Q: The target is a 2Fe-2S iron-sulfur cluster-binding protein from Bacillus, with this sequence: MKKLTIGSLKAGQAGYSTSTVARAPEAPVRAPERRETVQKTAVPQLKIEQHDKQFHVERVPRQTVLETALQQNIPLDFKCKKGTCGRCRVKVEDGMSLISTPNDAERKRLGTESQQGFRLACQSVFS

The starting binder is a nanobody, numbered sequentially along its chain: EVQLQESGGGLVQAGGSLRLSCAASGSLSSGFQPGWYRQAPGKQREVVAVINYDGSIFYVDSVKGRFTISRDNAKNTVYLQMNSLKPEDTAVYYCNVADYDYPNRNEWGKGTLVTVSS

Here is the predicted structure of the unmutated complex.
Amino acid sequence: MKKLTIGSLKAGQAGYSTSTVARAPEAPVRAPERRETVQKTAVPQLKIEQHDKQFHVERVPRQTVLETALQQNIPLDFKCKKGTCGRCRVKVEDGMSLISTPNDAERKRLGTESQQGFRLACQSVFS
Amino acid sequence: EVQLQESGGGLVQAGGSLRLSCAASGSLSSGFQPGWYRQAPGKQREVVAVINYDGSIFYVDSVKGRFTISRDNAKNTVYLQMNSLKPEDTAVYYCNVADYDYPNRNEWGKGTLVTVSS
Repeated sequence: MKKLTIGSLKAGQAGYSTSTVARAPEAPVRAPERRETVQKTAVPQLKIEQHDKQFHVERVPRQTVLETALQQNIPLDFKCKKGTCGRCRVKVEDGMSLISTPNDAERKRLGTESQQGFRLACQSVFS
Repeated sequence: EVQLQESGGGLVQAGGSLRLSCAASGSLSSGFQPGWYRQAPGKQREVVAVINYDGSIFYVDSVKGRFTISRDNAKNTVYLQMNSLKPEDTAVYYCNVADYDYPNRNEWGKGTLVTVSS
């Protein structure tokens, strides 16, 4: 009975305002925050935004933010994964202390944006 | 509601190959990120490979060069070709899609068991 739904959703109603948003035409990502399964709320989470959608990524040590999000079925956008194209750029809204400081590729691609809370998910590693 | 069905698992010797299929009963449109995941006994589920919206592909490092994810949109099917299999690839393999418009869905099917013997 448990099924993945493609294009049909029943779940979205519980507790989220999220989705007020527009379905951005070019921004294919968006996970509402969510609906936590109410247990284990002690797991530290990184709160990020990409393409006007917010996501909560539960920390997994020593793993990139991108891999961790994808593991949690969070649909982050990405492309080169080498830190050069910028497609995996996210804004960190909470939990920056859970991830590494920017590496050389991130600093080169983001410039001063790294001081404004932006990181590259493919280069940021949970500690 | 759309359903996903994994198939293609089985027992194979190390060094062998296997191809997994994931058939969807609805369209895998550009708003979805289809992917393969796996869970070995006693371990947390991990991502194996994901196709992004523009066709870019993520692979976990342990499978790069050995596994290939692909999809056939006309058949609404996602594949995982697994070559050079190793015993540590033994796991239940799941397909899932992340839905851009409804990203909090996190329901998983039964998966298909892959066992790689030494």

A: Every structure here is computed rather than measured, so each effect on binding is a prediction.

Q: Does the mutant with Q33N in CDR1 and S56N in CDR2 make the binder–target association less stable?

A: No, predicted stability is about the same. Binder Q33 rests on target P75 and hydrogen-bonds to the backbone of target L76. The shorter asparagine loses that bond and only grazes the proline. N56 lies against target F78 and K79, as serine does. The starting design remains the running best.

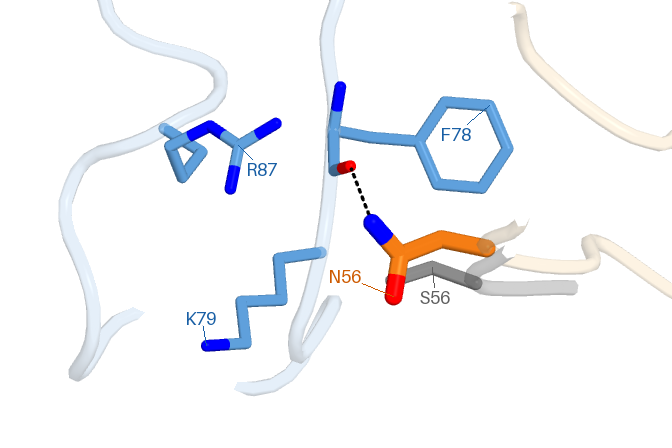
S56N beside target F78, K79 and R87, with the old side chain gray, the new one orange and target residues blue. In every panel, a dashed line is a polar contact in that particular model; only those that persist from model to model count as bonds in the text.

Q: Does the mutant with I57T in CDR2 and A98L in CDR3 bind more tightly than the running best?

A: No, less tightly in the prediction, so it is dropped. Position 57 bonds to target K81 through its own backbone, which threonine preserves. L98 meets target N73 and P75, as alanine does, but the binder shifts and its Y53 loses a hydrogen bond to the target P75 backbone. Leucine's bulk may be responsible, though this pair cannot establish that.

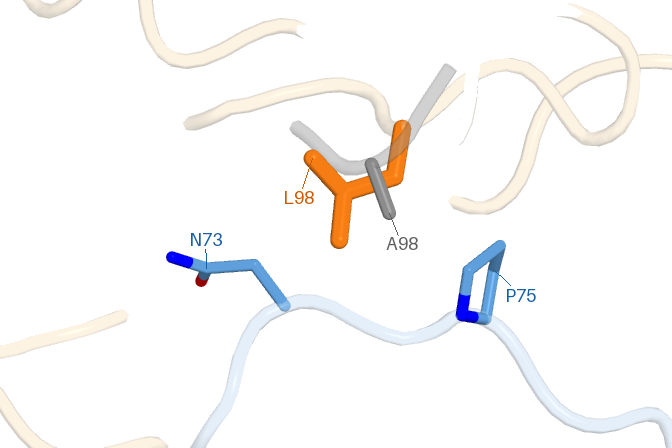
A98L with target N73 and P75.

Q: Could Y100F and Y102W, both in CDR3, boost binding?

A: No, predicted binding stays level, and neither is kept. Binder Y100 leans on target K53, while phenylalanine, lacking the hydroxyl, also reaches target H51 and F55. Y102 merely brushes target L9, and tryptophan finds no lasting partner. The wider contact at 100 brings the pair no net gain.

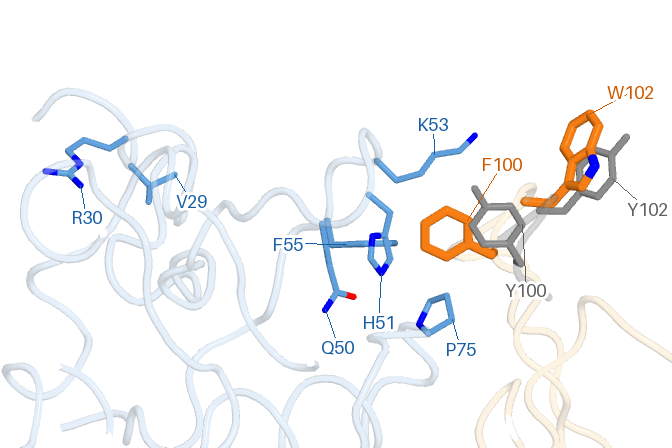
Y100F and Y102W near target H51, K53, F55 and P75.

Q: Is A98L alone an improvement over the running best?

A: No, it is a large predicted step backward. The small alanine fits against target N73 and P75, whereas the leucine mutant cannot be placed reliably on the target. There are no new contacts to interpret, but a shortage of room is plausible.

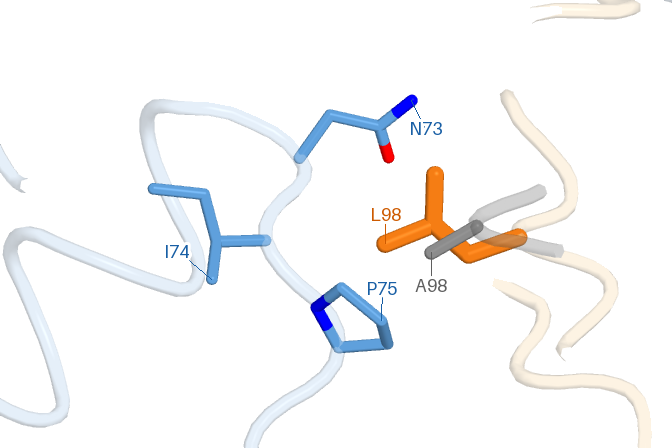
A98L laid onto the earlier design's pose, with target N73, I74 and P75.

Q: Predict the outcome of I57T with Y100R on complex formation.

A: Complex formation is predicted to be favoured, and this mutant becomes the running best. T57 keeps the backbone bond to target K81. R100 leaves tyrosine's contact with target K53, lies against target H51 and forms a salt bridge with target D77. Binder framework residue V47 also gains a backbone bond to target Q71. Pairing a long, positive side chain with an aspartate is an appealing explanation, but neither mutation is tested alone.

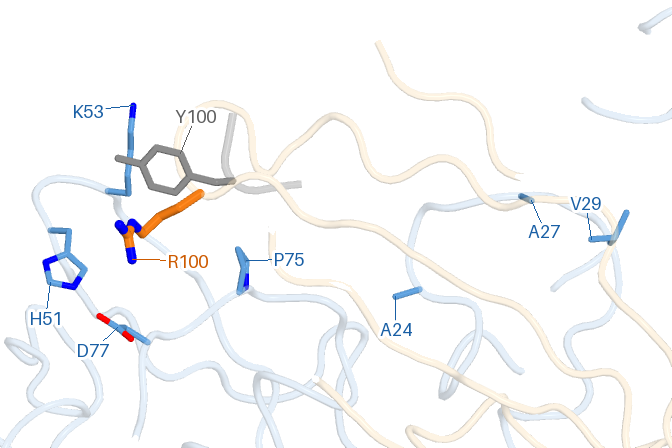
Y100R near target H51, K53, P75 and D77.

Q: Does S56W make the association less stable?

A: No, modelled stability is about the same, so serine stays. In the running best, S56 only skims target F78 and K79. Tryptophan settles against that lysine, but binder Y53 loses its hold on target P75 and D77. The position seems to have room for bulk without profiting from it.

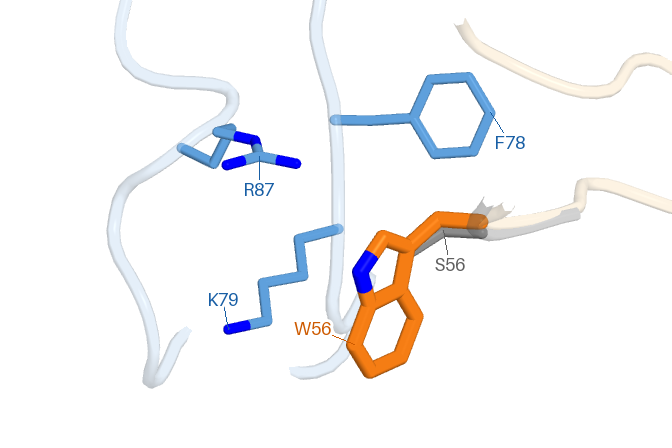
S56W with target F78, K79 and R87.

Q: Does the Q33M mutant bind more tightly than the running best?

A: No, it is expected to bind less tightly and is set aside. Methionine retains the contact with target P75 and adds target F78, but it has no amide to bond with the target L76 backbone. Binder framework residues Y37 and R45 also lose hydrogen bonds to target L70 and Q71. The extra nonpolar contact apparently cannot repay these losses.

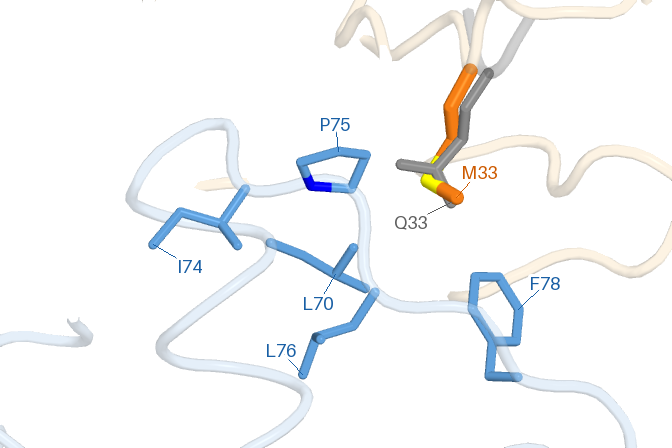
Q33M among target L70, P75, L76 and F78.

Q: Could D54A and S56G, both in CDR2, boost binding?

A: No, they likely reduce it in the model, and both are discarded. Binder D54 forms a salt bridge with target R87, which the short, uncharged alanine hardly reaches. Glycine at 56 leaves only a faint touch on target F78. The lost charge pair is a likely cause, although glycine may also loosen the loop.

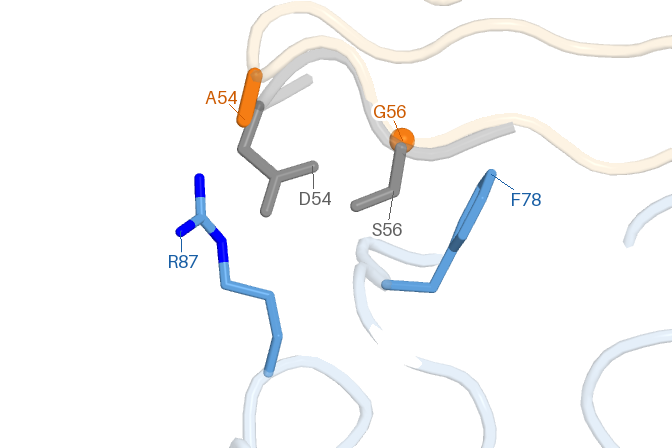
D54A and S56G near target F78 and R87, with the old binder laid onto the new pose.

Q: Is Q33N with the CDR2 mutation Y53R an improvement over the running best?

A: No, it is a predicted step backward. N33 reaches the target L76 backbone here but gives up contact with target P75. Binder Y53 bonds to that proline's backbone and rests on target D77. Arginine instead makes a salt bridge with the aspartate, while sitting close to the equally positive target R87. Repulsion may offset the attraction, though either mutation could contribute.

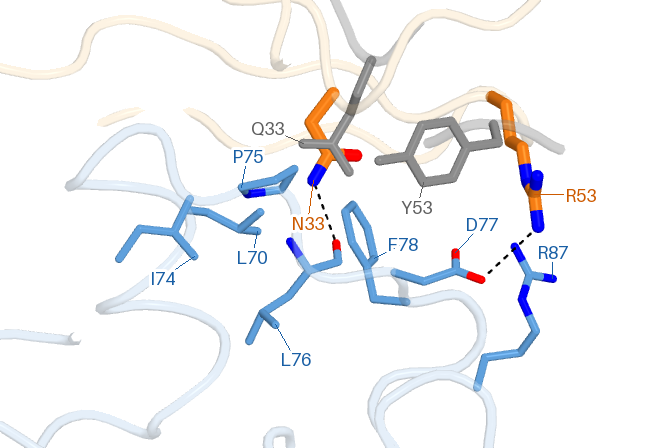
Q33N and Y53R near target P75, L76, D77 and R87.

Q: What is the predicted effect of Y53K with S56T on complex formation?

A: It is predicted to be disfavoured, so the running best stands. Lysine loses tyrosine's contacts with target P75 and D77 and establishes no stable replacement. T56 sits more closely against target F78 and K79 than serine does. Both mutants with a positive charge at 53 fare worse, which suggests tyrosine suits the spot, but each carries another mutation.

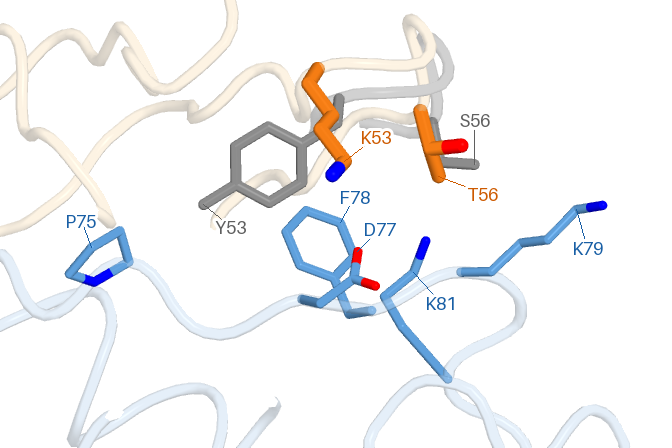
Y53K and S56T near target P75, D77, F78 and K79.

Q: Does N52W, in CDR2, make the association less stable?

A: Yes, far less stable by prediction, and it is rejected. Binder N52 hydrogen-bonds to target D77 and the target F78 backbone, while also nestling against that phenylalanine. With tryptophan, no dependable binding arrangement emerges. A large ring probably can neither fit there nor reproduce the small amide's bonds.

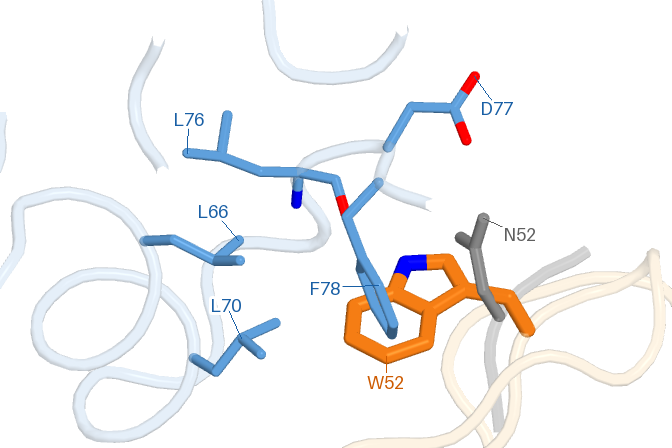
N52W laid onto the earlier design's pose, with target L76, D77 and F78.

Q: Does the Y102P mutant bind more tightly than the running best?

A: Yes, more tightly in the prediction, making it the new running best. Binder Y102 has no persistent partner, whereas proline rests against target K53. As the binder resettles, its Y53 trades the bond to the target P75 backbone for one to target R87, and its R100 bonds to the target Q50 backbone. Proline restricts backbone motion, so it may hold CDR3 in a useful shape.

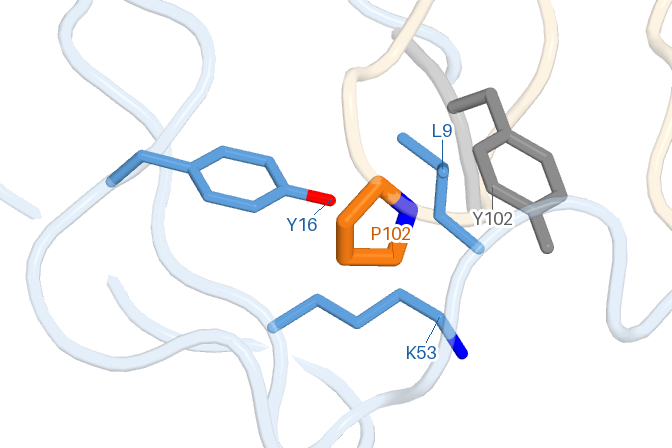
Y102P with target L9, Y16 and K53, the old binder laid onto the new pose.

Q: Could S56N with A98L boost binding?

A: No, the pair likely reduces binding in the model and is not kept. N56 preserves serine's contacts with target F78 and K79. L98 adds target N73 to alanine's contact with target P75, but binder R100 loses its hydrogen bonds to target Q50. Given its earlier showing alone, leucine is the stronger suspect.

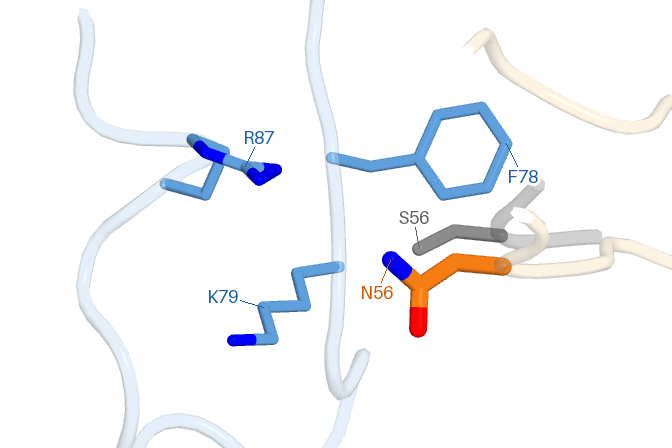
S56N beside target F78, K79 and R87.

Q: Is P103S, in CDR3, an improvement over the running best?

A: No, it is computed to be a step backward. Neither proline nor serine holds a steady contact with the target here, so direct contacts do not explain it. The binder moves, and its Y37 and R45 lose bonds to target L70 and Q71. Proline may matter by stiffening the loop, and it stays.

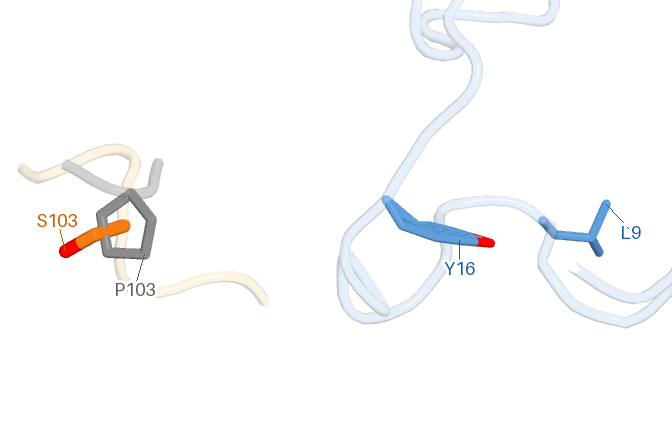
P103S with target L9 and Y16.

Q: How does S56N with the CDR3 mutation N106P affect complex formation?

A: Complex formation is predicted to be disfavoured, so neither is carried forward. N56 again keeps the contacts with target F78 and K79. Binder N106 hydrogen-bonds to the target N73 backbone, while proline has no donor to offer and falls out of contact. Binder R45 and V47 also lose their backbone bonds to target Q71.

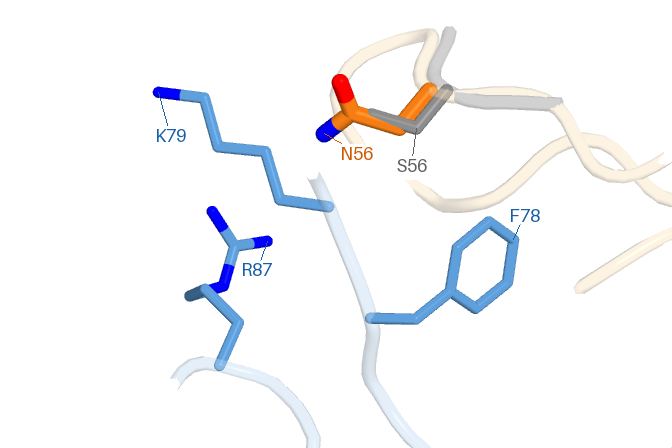
S56N near target F78, K79 and R87.

Q: Does A98L alone make the association less stable in the present running best?

A: Yes, predicted stability falls sharply, so alanine stays. Leucine spreads over target N73, I74 and P75, where alanine meets only the proline. Yet binder Y37 loses its close fit against target N73, binder Y53 its bond to target R87, and binder R100 its bond to the target Q50 backbone. The bulk seems to push the binder out of position, although the contacts do not explain why the earlier paired mutants suffer less.

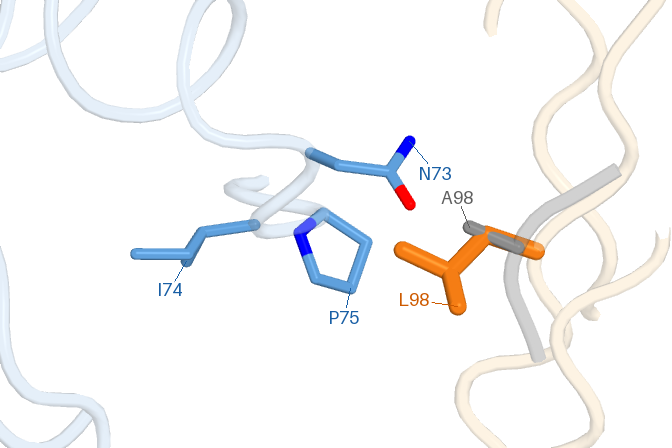
A98L with target N73, I74 and P75, the old binder laid onto the new pose.

Q: Does the mutant with N106P alone bind more tightly than the running best?

A: No, it is expected to bind less tightly and is dropped. Asparagine's bond to the target N73 backbone disappears, along with the bonds from binder R45 and V47 to target Q71. This mutation is therefore enough to produce the losses seen alongside S56N, perhaps by both removing a donor and bending the loop.

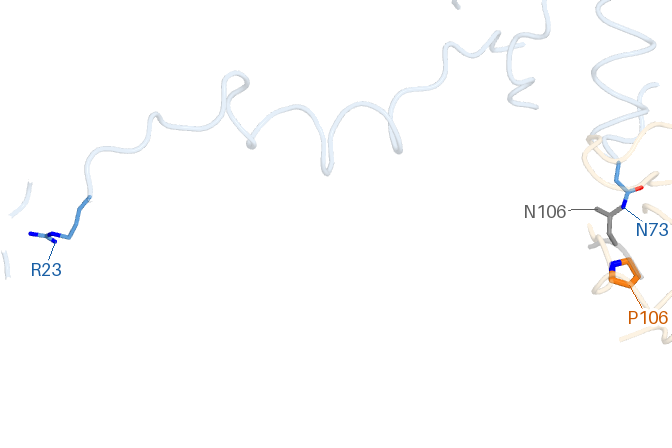
N106P with target R23 and N73.

Q: Which design is best overall?

A: The one carrying I57T, Y100R and Y102P. It is predicted to bind far better than the start, with moderate confidence in its modelled interface. Its sequence is: EVQLQESGGGLVQAGGSLRLSCAASGSLSSGFQPGWYRQAPGKQREVVAVINYDGSTFYVDSVKGRFTISRDNAKNTVYLQMNSLKPEDTAVYYCNVADRDPPNRNEWGKGTLVTVSS

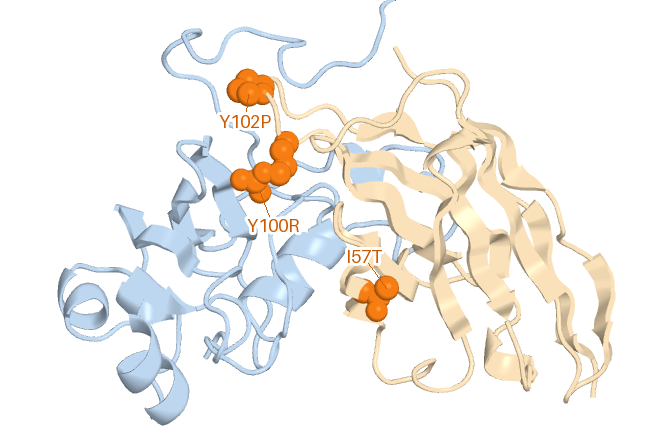
The whole final complex, with the target pale blue, the binder pale orange and side chains that differ from the start as orange spheres.

Q: What does this target want from a binder?

A: The predictions favour a nonpolar cover for target L70 and F78, supplied by binder V50 and F58, with well-placed polar groups around it. That means glutamine at binder 33 for the target L76 backbone and a compact asparagine at 52 for target D77 and F78. Tyrosine at 53 and aspartate at 54 suit target R87. Binder framework residues Y37, R45 and V47 hold the target stretch from L70 to N73.

In CDR3, they favour a small alanine at 98 against target P75, prolines at 102 and 103, and a hydrogen-bond donor at 106 for target N73. Binder R100 ends up bonding to target Q50 and the target P75 backbone rather than the aspartate, while binder D101 pairs with target K53. Position 56 appears tolerant, and 57 contributes through its backbone.

The predictions argue most strongly against bulk at binder 52 and 98. They also disfavour methionine at 33, serine at 103 and proline at 106. Less certainly, since those mutations come in pairs, they warn against a positive charge at 53 or losing the negative charge at 54.